# Editing a nanobody against a PilZ domain-containing protein

The surface that the nanobody covered on its target, a PilZ domain-containing protein, had two main parts. An N-terminal helix offered leucine and isoleucine side chains for nonpolar packing, while neighbouring strands, bordered by loops, offered backbone groups for hydrogen bonding. All structures and binding outcomes described here were computed, not measured.

Target sequence: MSLISRLLDHLRSGDMPEERQAARASRPVLEVEIGGYTHRARDWSAGGACIEGFAEAIAIGNILSGRLSWANDRRKLAFTAEVMRLDPGGAVALRWLDLPLAFQQEMEAHIG

Starting nanobody: EVQLVESGGGLVKPGGSLRLSCAASGFTFSFFIMAWFRQAPGKEREFVSAIDAAGSSDYADSVKGRFTISRDNAKNSLYLQMNSLRAEDTAVYYCARLNRLNRRGLQGGFDYWGQGTLVTVSS

Predicted complex (target, then binder):
């Protein structure tokens, strides 16, 4: 089942995705591509990320989609995320709604 | 101001093809998951297809293999290629933007809708 199909199933059923509780890290650097622009995460976890320098008009609750990669890694994988918080100065807190299993495993391995 | 404007509808014979377009403005199109819905006369609006910013897609079973959703983020445009059209595909087709999760069913997650474009499949 594709990431978008899982998200749509949550909407159909009214069941919300489970939140992932995880420690946060700033290294290795996670790159988050949204809207054709790549943002470096200030920090990230298996549950979400905070990105800075986000200038576009968005709202808390919005669902965004894009691609993730580790810095200097050519592999990019799709994600979807919900906007949880907007901070002054363009920082955005995201909660992953769909995170590829490979990235989840890599994030957990880096944190230990 | 968010606007979604559909075009490309018309009259087509069974077995024919049409391509629908949706021009988006007033928001950053490339951030959002977009979808097509349709509503036949006397029926409730139903899901047709959705596509995320990375190009991953999903389809209603009734249209799989016949319809293809696509998007062009540089042109702020969403498309639906409809092949092998059947009388049952006759409907007004709507472009919609996914906004947020909620508990109001599939349609409740979509906050902006176009005015629709009519597709009629008839001999």
């Amino acid at each position: 089942m594709s990431l978008i199909s899982r998200l749509l199933d949550h909407l159909r059923s009214g069941d919300m995705p489970e939140e992932r509780q995880a420690a946060r890290a700033s290294r290795p650097v996670l790159e988050v591509e949204i809207g054709g622009y790549t943002h470096r995460a200030r920090d990230w976890s298996a549950g979400g990320a905070c990105i800075e320098g986000f200038a576009e008009a968005i709202a808390i609750g919005n669902i965004l989609s894009g691609r993730l990669s580790w810095a200097n890694d050519r592999r990019k994988l799709a994600f979807t995320a919900e906007v949880m918080r907007l901070d002054p100065g363009g920082a955005v807190a995201l909660r992953w709604l769909d995170l590829p299993l490979a990235f989840q495993q890599e994030m957990e391995a880096h944190i230990g | 101001e968010v606007q979604l404007v559909e075009s490309g509808g018309g009259l087509v014979k069974p077995g024919g093809s049409l391509r629908l377009s949706c021009a988006a403005s007033g928001f950053t199109f490339s951030f959002f998951i977009m979808a097509w819905f349709r509503q036949a006369p006397g029926k409730e609006r139903e899901f047709v297809s959705a596509i995320d910013a990375a190009g991953s897609s999903d389809y209603a079973d009734s249209v799989k293999g016949r319809f293809t959703i696509s998007r062009d983020n540089a042109k702020n445009s969403l498309y639906l290629q409809m092949n092998s059209l059947r009388a049952e595909d006759t409907a007004v087709y709507y472009c919609a933007r996914l906004n947020r999760l909620n508990r109001r069913g599939l349609q409740g997650g979509f906050d902006y809708w176009g005015q629709g474009t009519l597709v009629t499949v008839s001999s």

Residues are numbered sequentially along each chain, without an antibody scheme. Each round edited the working design, the best nanobody up to that point, and only predicted improvements were carried forward.

## Round 1: F31A+D52L

F31A+D52L left the nanobody a stronger predicted binder, and both edits were kept. In CDR1, F31 had rested against target I34, G35, F54, E56, I58 and L64. Alanine gave up that packing but preserved the backbone hydrogen bond with target S65. In CDR2, D52 had only grazed target I4 and S65, whereas leucine packed against both. Nanobody A50 also gained contact with target I4 and L8. Replacing a charge beside the nonpolar helix plausibly helped, although neither edit was tested alone.

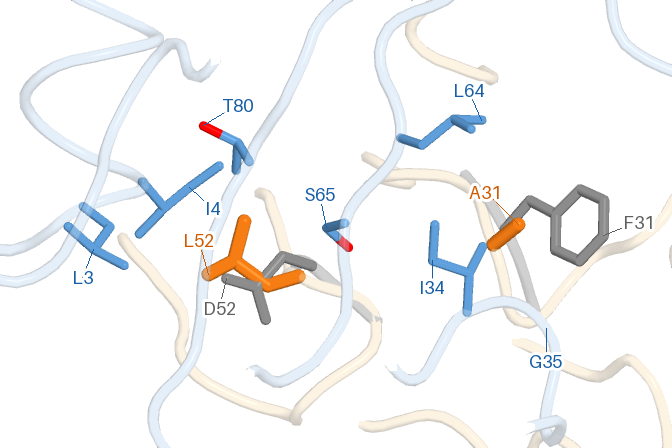
F31A+D52L, with old side chains gray, new ones orange and target residues, including I4, L64 and S65, blue. The close-ups each come from a single predicted structure, whose polar contacts are dashed; the description keeps to bonds found in a majority of the models.

## Round 2: R104G

Given R104G, predicted binding dropped sharply. R104, in CDR3, had made no steady contact with the target, yet the variant could not be placed reliably. The contacts did not explain the loss.

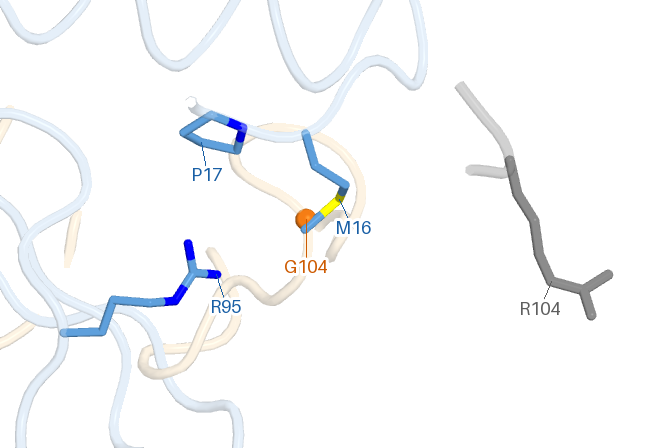
R104G laid onto the earlier pose, near target M16, P17 and R95.

## Round 3: N99S+R100Q

N99S+R100Q seemed to hurt modelled binding badly. In CDR3, N99 had hydrogen-bonded to target N62 and paired with the backbone of I63, while R100 lay against target G61. The variant bound in a different pose, with S99 lacking a steady partner and Q100 bonding to the backbone of target S65. The original pair may have held the loop in register along the strand.

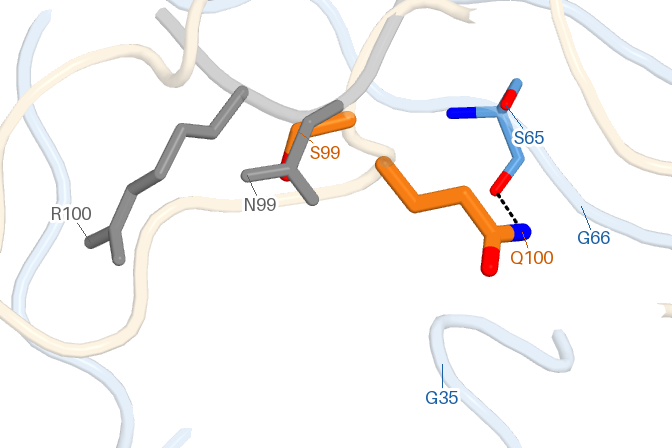
N99S+R100Q near target G35, S65 and G66, with the old binder laid onto the new pose.

## Round 4: S56T+L106Y

S56T+L106Y appeared detrimental to predicted binding. In CDR2, threonine lost the serine's faint contact with target S2 and I4. In CDR3, L106 had packed against target L11 and R12, but tyrosine met I4 instead, and nanobody A50 and D58 lost their packing against target L8. A poorer fit along the helix was a likely cause, though it could not be assigned to either edit.

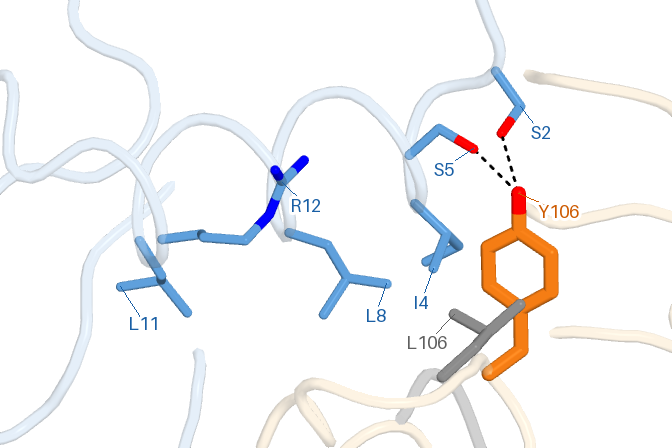
L106Y beside target I4, L8, L11 and R12.

## Round 5: F32Y

F32Y left an about equally good predicted binder and was not kept. The CDR1 phenylalanine had touched target N62 and L64, and tyrosine retained the L64 contact. The added hydroxyl apparently offered no net advantage.

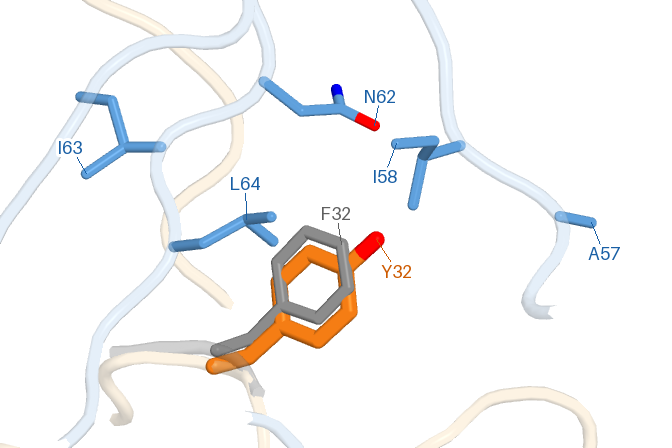
F32Y beside target N62, I63 and L64.

## Round 6: G105Y

With G105Y, computed binding fell steeply. The CDR3 glycine had brushed target L11 and R12, while tyrosine found no steady partner. Nanobody F47 and A50 lost contact with target L8, although new contacts formed with target I4, A78 and T80. Accommodating the ring may have shifted the nanobody on the helix.

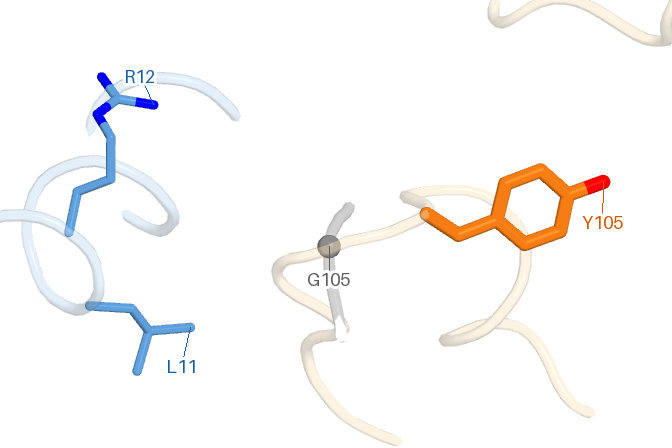
G105Y beside target L11 and R12.

## Round 7: G105P

G105P seemed to do severe harm to predicted binding. Where glycine had sat lightly against target L11 and R12, proline yielded no dependable complex. The failure of two such different replacements suggested that the loop needed glycine's small size or backbone freedom.

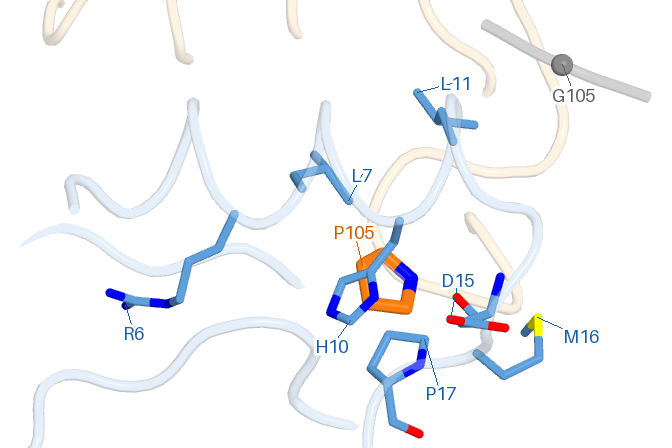
G105P laid onto the earlier pose, near target H10, L11 and M16.

## Round 8: A53L+G109Y

A53L+G109Y appeared highly detrimental to modelled binding. A53, in CDR2, had nestled against target S65 and hydrogen-bonded to it through its backbone, and G109, in CDR3, had just reached target L11. The variant had no convincing placement. Added bulk at either site could have been responsible.

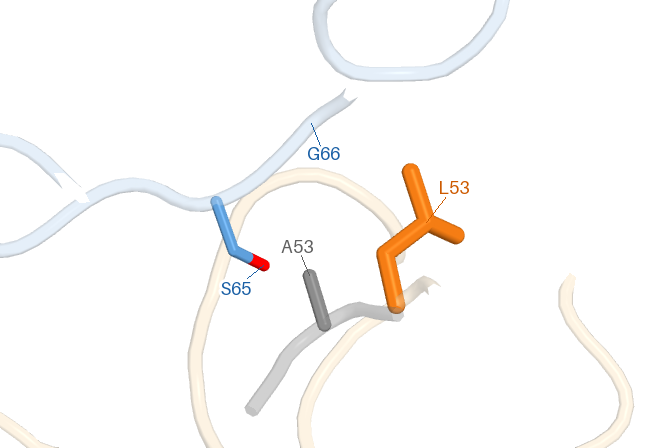
A53L beside target S65 and G66.

## Round 9: R103H

R103H left a far weaker predicted binder. The CDR3 arginine had hydrogen-bonded to the backbone of target G14, just beyond the helix. With histidine the pose became uncertain, perhaps because this shorter, mostly neutral side chain could not reach the same loop.

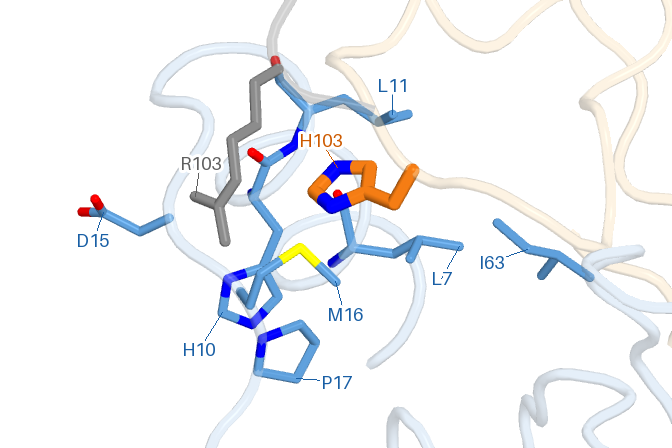
R103H laid onto the earlier pose, near target H10, D15 and M16.

## Round 10: N99S+G109M

Given N99S+G109M, expected binding dropped greatly, and no reliable pose emerged. Serine may have been too short to reproduce the bond from N99 to target N62, or methionine too large for the place of G109 near target L11. The two effects could not be separated.

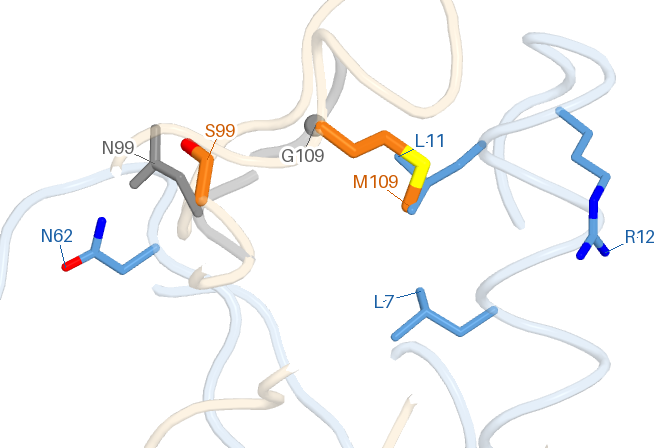
N99S+G109M laid onto the earlier pose, near target L11 and N62.

## Round 11: L98A+N99Q

L98A+N99Q seemed to hurt predicted binding. L98, in CDR3, had bridged target L11 in the helix and I63 in the strand. In the variant's altered pose, alanine merely skimmed target S65, and Q99 paired with the backbone of target S65 instead of I63. Backbone pairing elsewhere on the strand was apparently no substitute for the original arrangement.

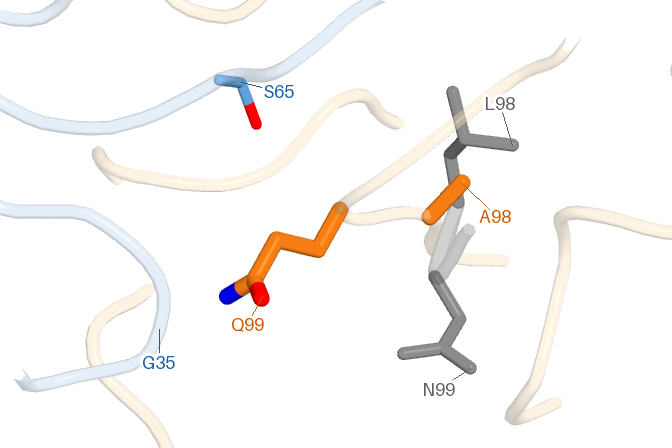
L98A+N99Q near target G35 and S65, with the old binder laid onto the new pose.

## Round 12: L52G

L52G appeared very damaging to computed binding. It removed the side chain that had packed against target I4 and S65, and the nanobody no longer settled convincingly. This supported a role for nonpolar bulk here, although glycine may also have loosened CDR2.

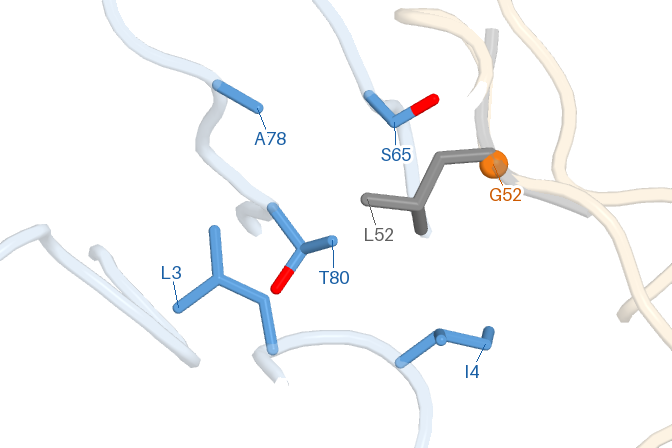
L52G laid onto the earlier pose, near target I4, S65 and T80.

## Round 13: I33H

I33H made the nanobody a much weaker predicted binder. The CDR1 isoleucine had leaned on target S65, while histidine gave no trustworthy pose. A polar ring was probably ill suited to the space that a branched hydrocarbon had filled.

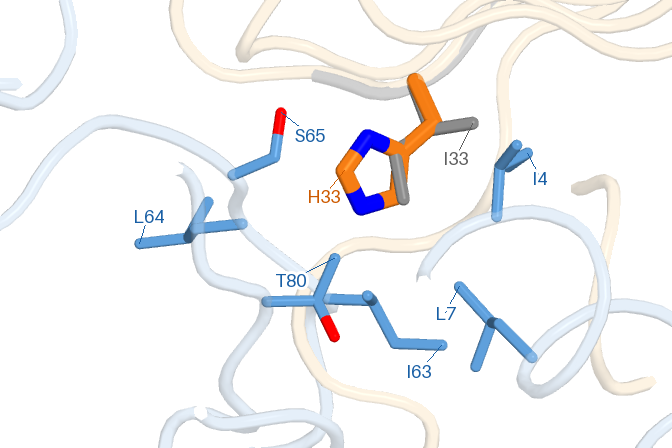
I33H laid onto the earlier pose, near target L7, I63 and S65.

## Round 14: R100L

With R100L, modelled binding fell sharply. Arginine had lain against target G61, and the leucine variant could not be positioned with confidence. That modest contact hardly explained so large a loss, though arginine's length or charge may have mattered.

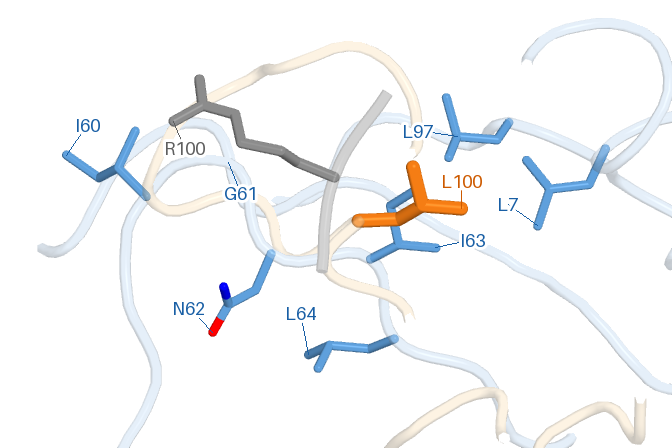
R100L laid onto the earlier pose, near target I60, G61 and N62.

## Round 15: R100H

R100H seemed to hurt predicted binding severely. The pose changed, and histidine left target G61 to pack against I34, G35 and E56, with a hydrogen bond to target E56 and backbone pairing with S65. Richer contacts at this residue presumably could not make up for rearranging the interface.

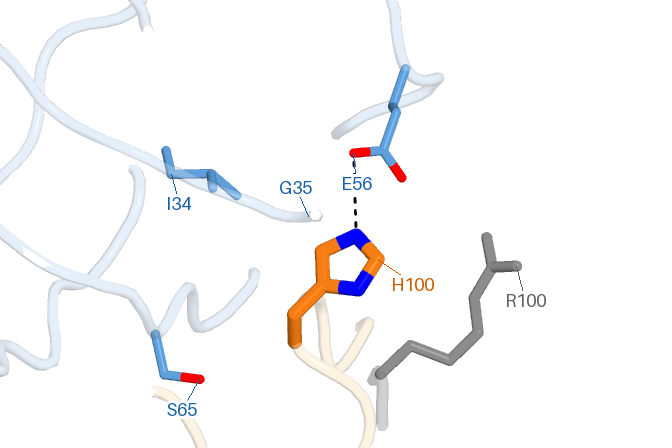
R100H near target I34, G35, E56 and S65, with the old binder laid onto the new pose.

## Round 16: S56D

S56D appeared beneficial to predicted binding and joined the working design. Serine had grazed target S2 and I4, and aspartate touched I4 and A78 just as lightly. Nearby, however, nanobody L52 gained packing against target T80, and nanobody A54 formed a backbone hydrogen bond to target R67. The benefit may have been indirect, through better seating of CDR2.

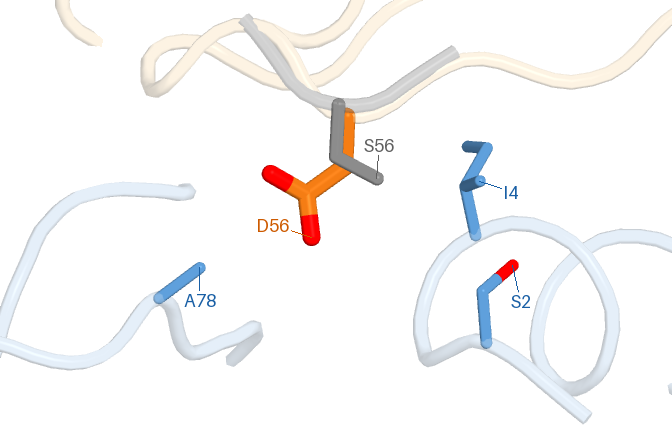
S56D beside target S2, I4 and A78.

## Round 17: R104G

R104G, now on the design carrying S56D, left an about equally good predicted binder and was not kept. Neither arginine nor glycine steadily contacted the target. The contrast with round 2 suggested that the effect depended on the surrounding sequence, or reflected variability in the predictions.

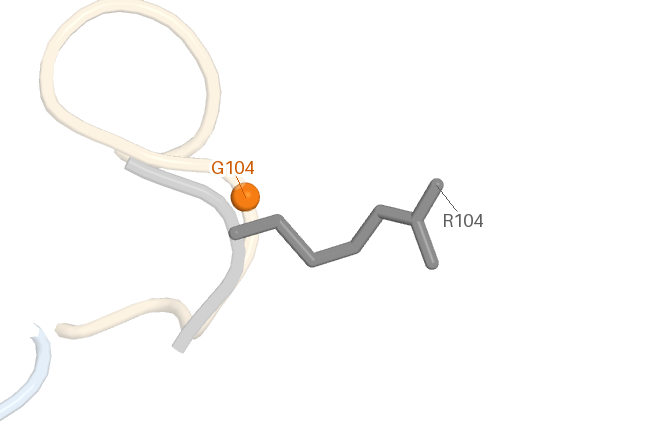
R104G, with no target residue close enough to be drawn.

## Round 18: L101I

Given L101I, predicted binding rose, and the edit was kept. This CDR3 residue held on to target L11, M16 and I63, but exchanged P17 and L97 for H10 and G14. Nanobody I33 gained packing against target L7 and I63, and nanobody T28 against target G35, while nanobody A50 lost target I4. Branching nearer the backbone may have fitted the end of the helix better.

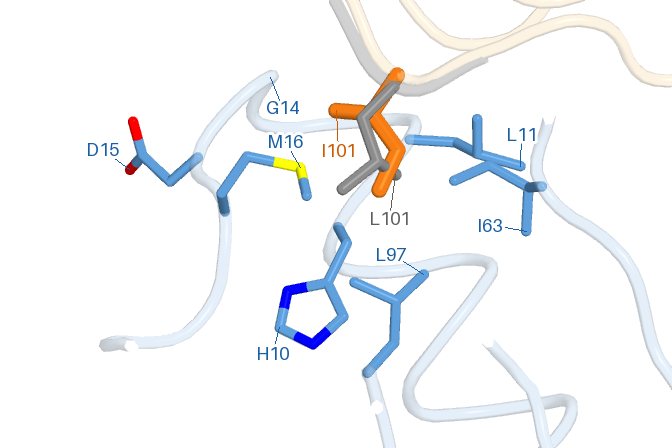
L101I among target H10, L11, G14, M16 and I63.

## Round 19: T28V

T28V seemed neutral for predicted binding and was not kept. Valine, similar in shape to threonine, preserved CDR1's packing against target G35 and E56 but lost the hydrogen bond to E56. That bond apparently contributed little on balance.

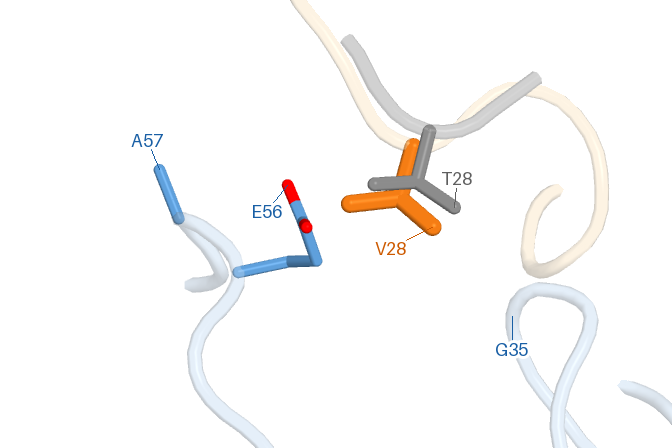
T28V beside target G35, E56 and A57.

## The design with F31A+D52L+S56D+L101I

The best design carried F31A+D52L+S56D+L101I. It was predicted to bind far better than the starting nanobody, with a confidently modelled interface.

Final nanobody: EVQLVESGGGLVKPGGSLRLSCAASGFTFSAFIMAWFRQAPGKEREFVSAILAAGDSDYADSVKGRFTISRDNAKNSLYLQMNSLRAEDTAVYYCARLNRINRRGLQGGFDYWGQGTLVTVSS

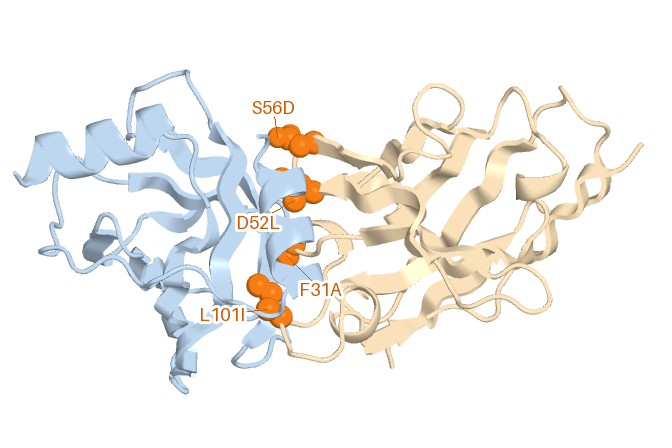
The whole final complex, with the target pale blue, the nanobody pale orange and the side chains changed from the start as orange spheres.

## What this target wants from a binder

The predictions favored a binder that paired with the strand backbone while covering the helix with aliphatic side chains. Nanobody A31 and N99 supplied the pairing, with target S65 and I63 respectively, and the backbones of nanobody A53 and A54 bonded to target S65 and R67. Nanobody I33, L52, L98 and I101 each spanned helix and strand, supported by F47 and L106 on the helix.

Around that core, the predictions favored aspartate at nanobody position 56, asparagine at 99, glycine at 105 and arginines at 100 and 103, the latter forming a salt bridge with target D15 in the final complex. Valine at 28 and tyrosine at 32 were tolerated.

They disfavored removing the side chain at 52, placing histidine at 33 or 103, and the replacements tried at 100 and 105. Added bulk at 53, 106 or 109 and changes at 98 or 99 also fared poorly, though only paired edits tested those positions.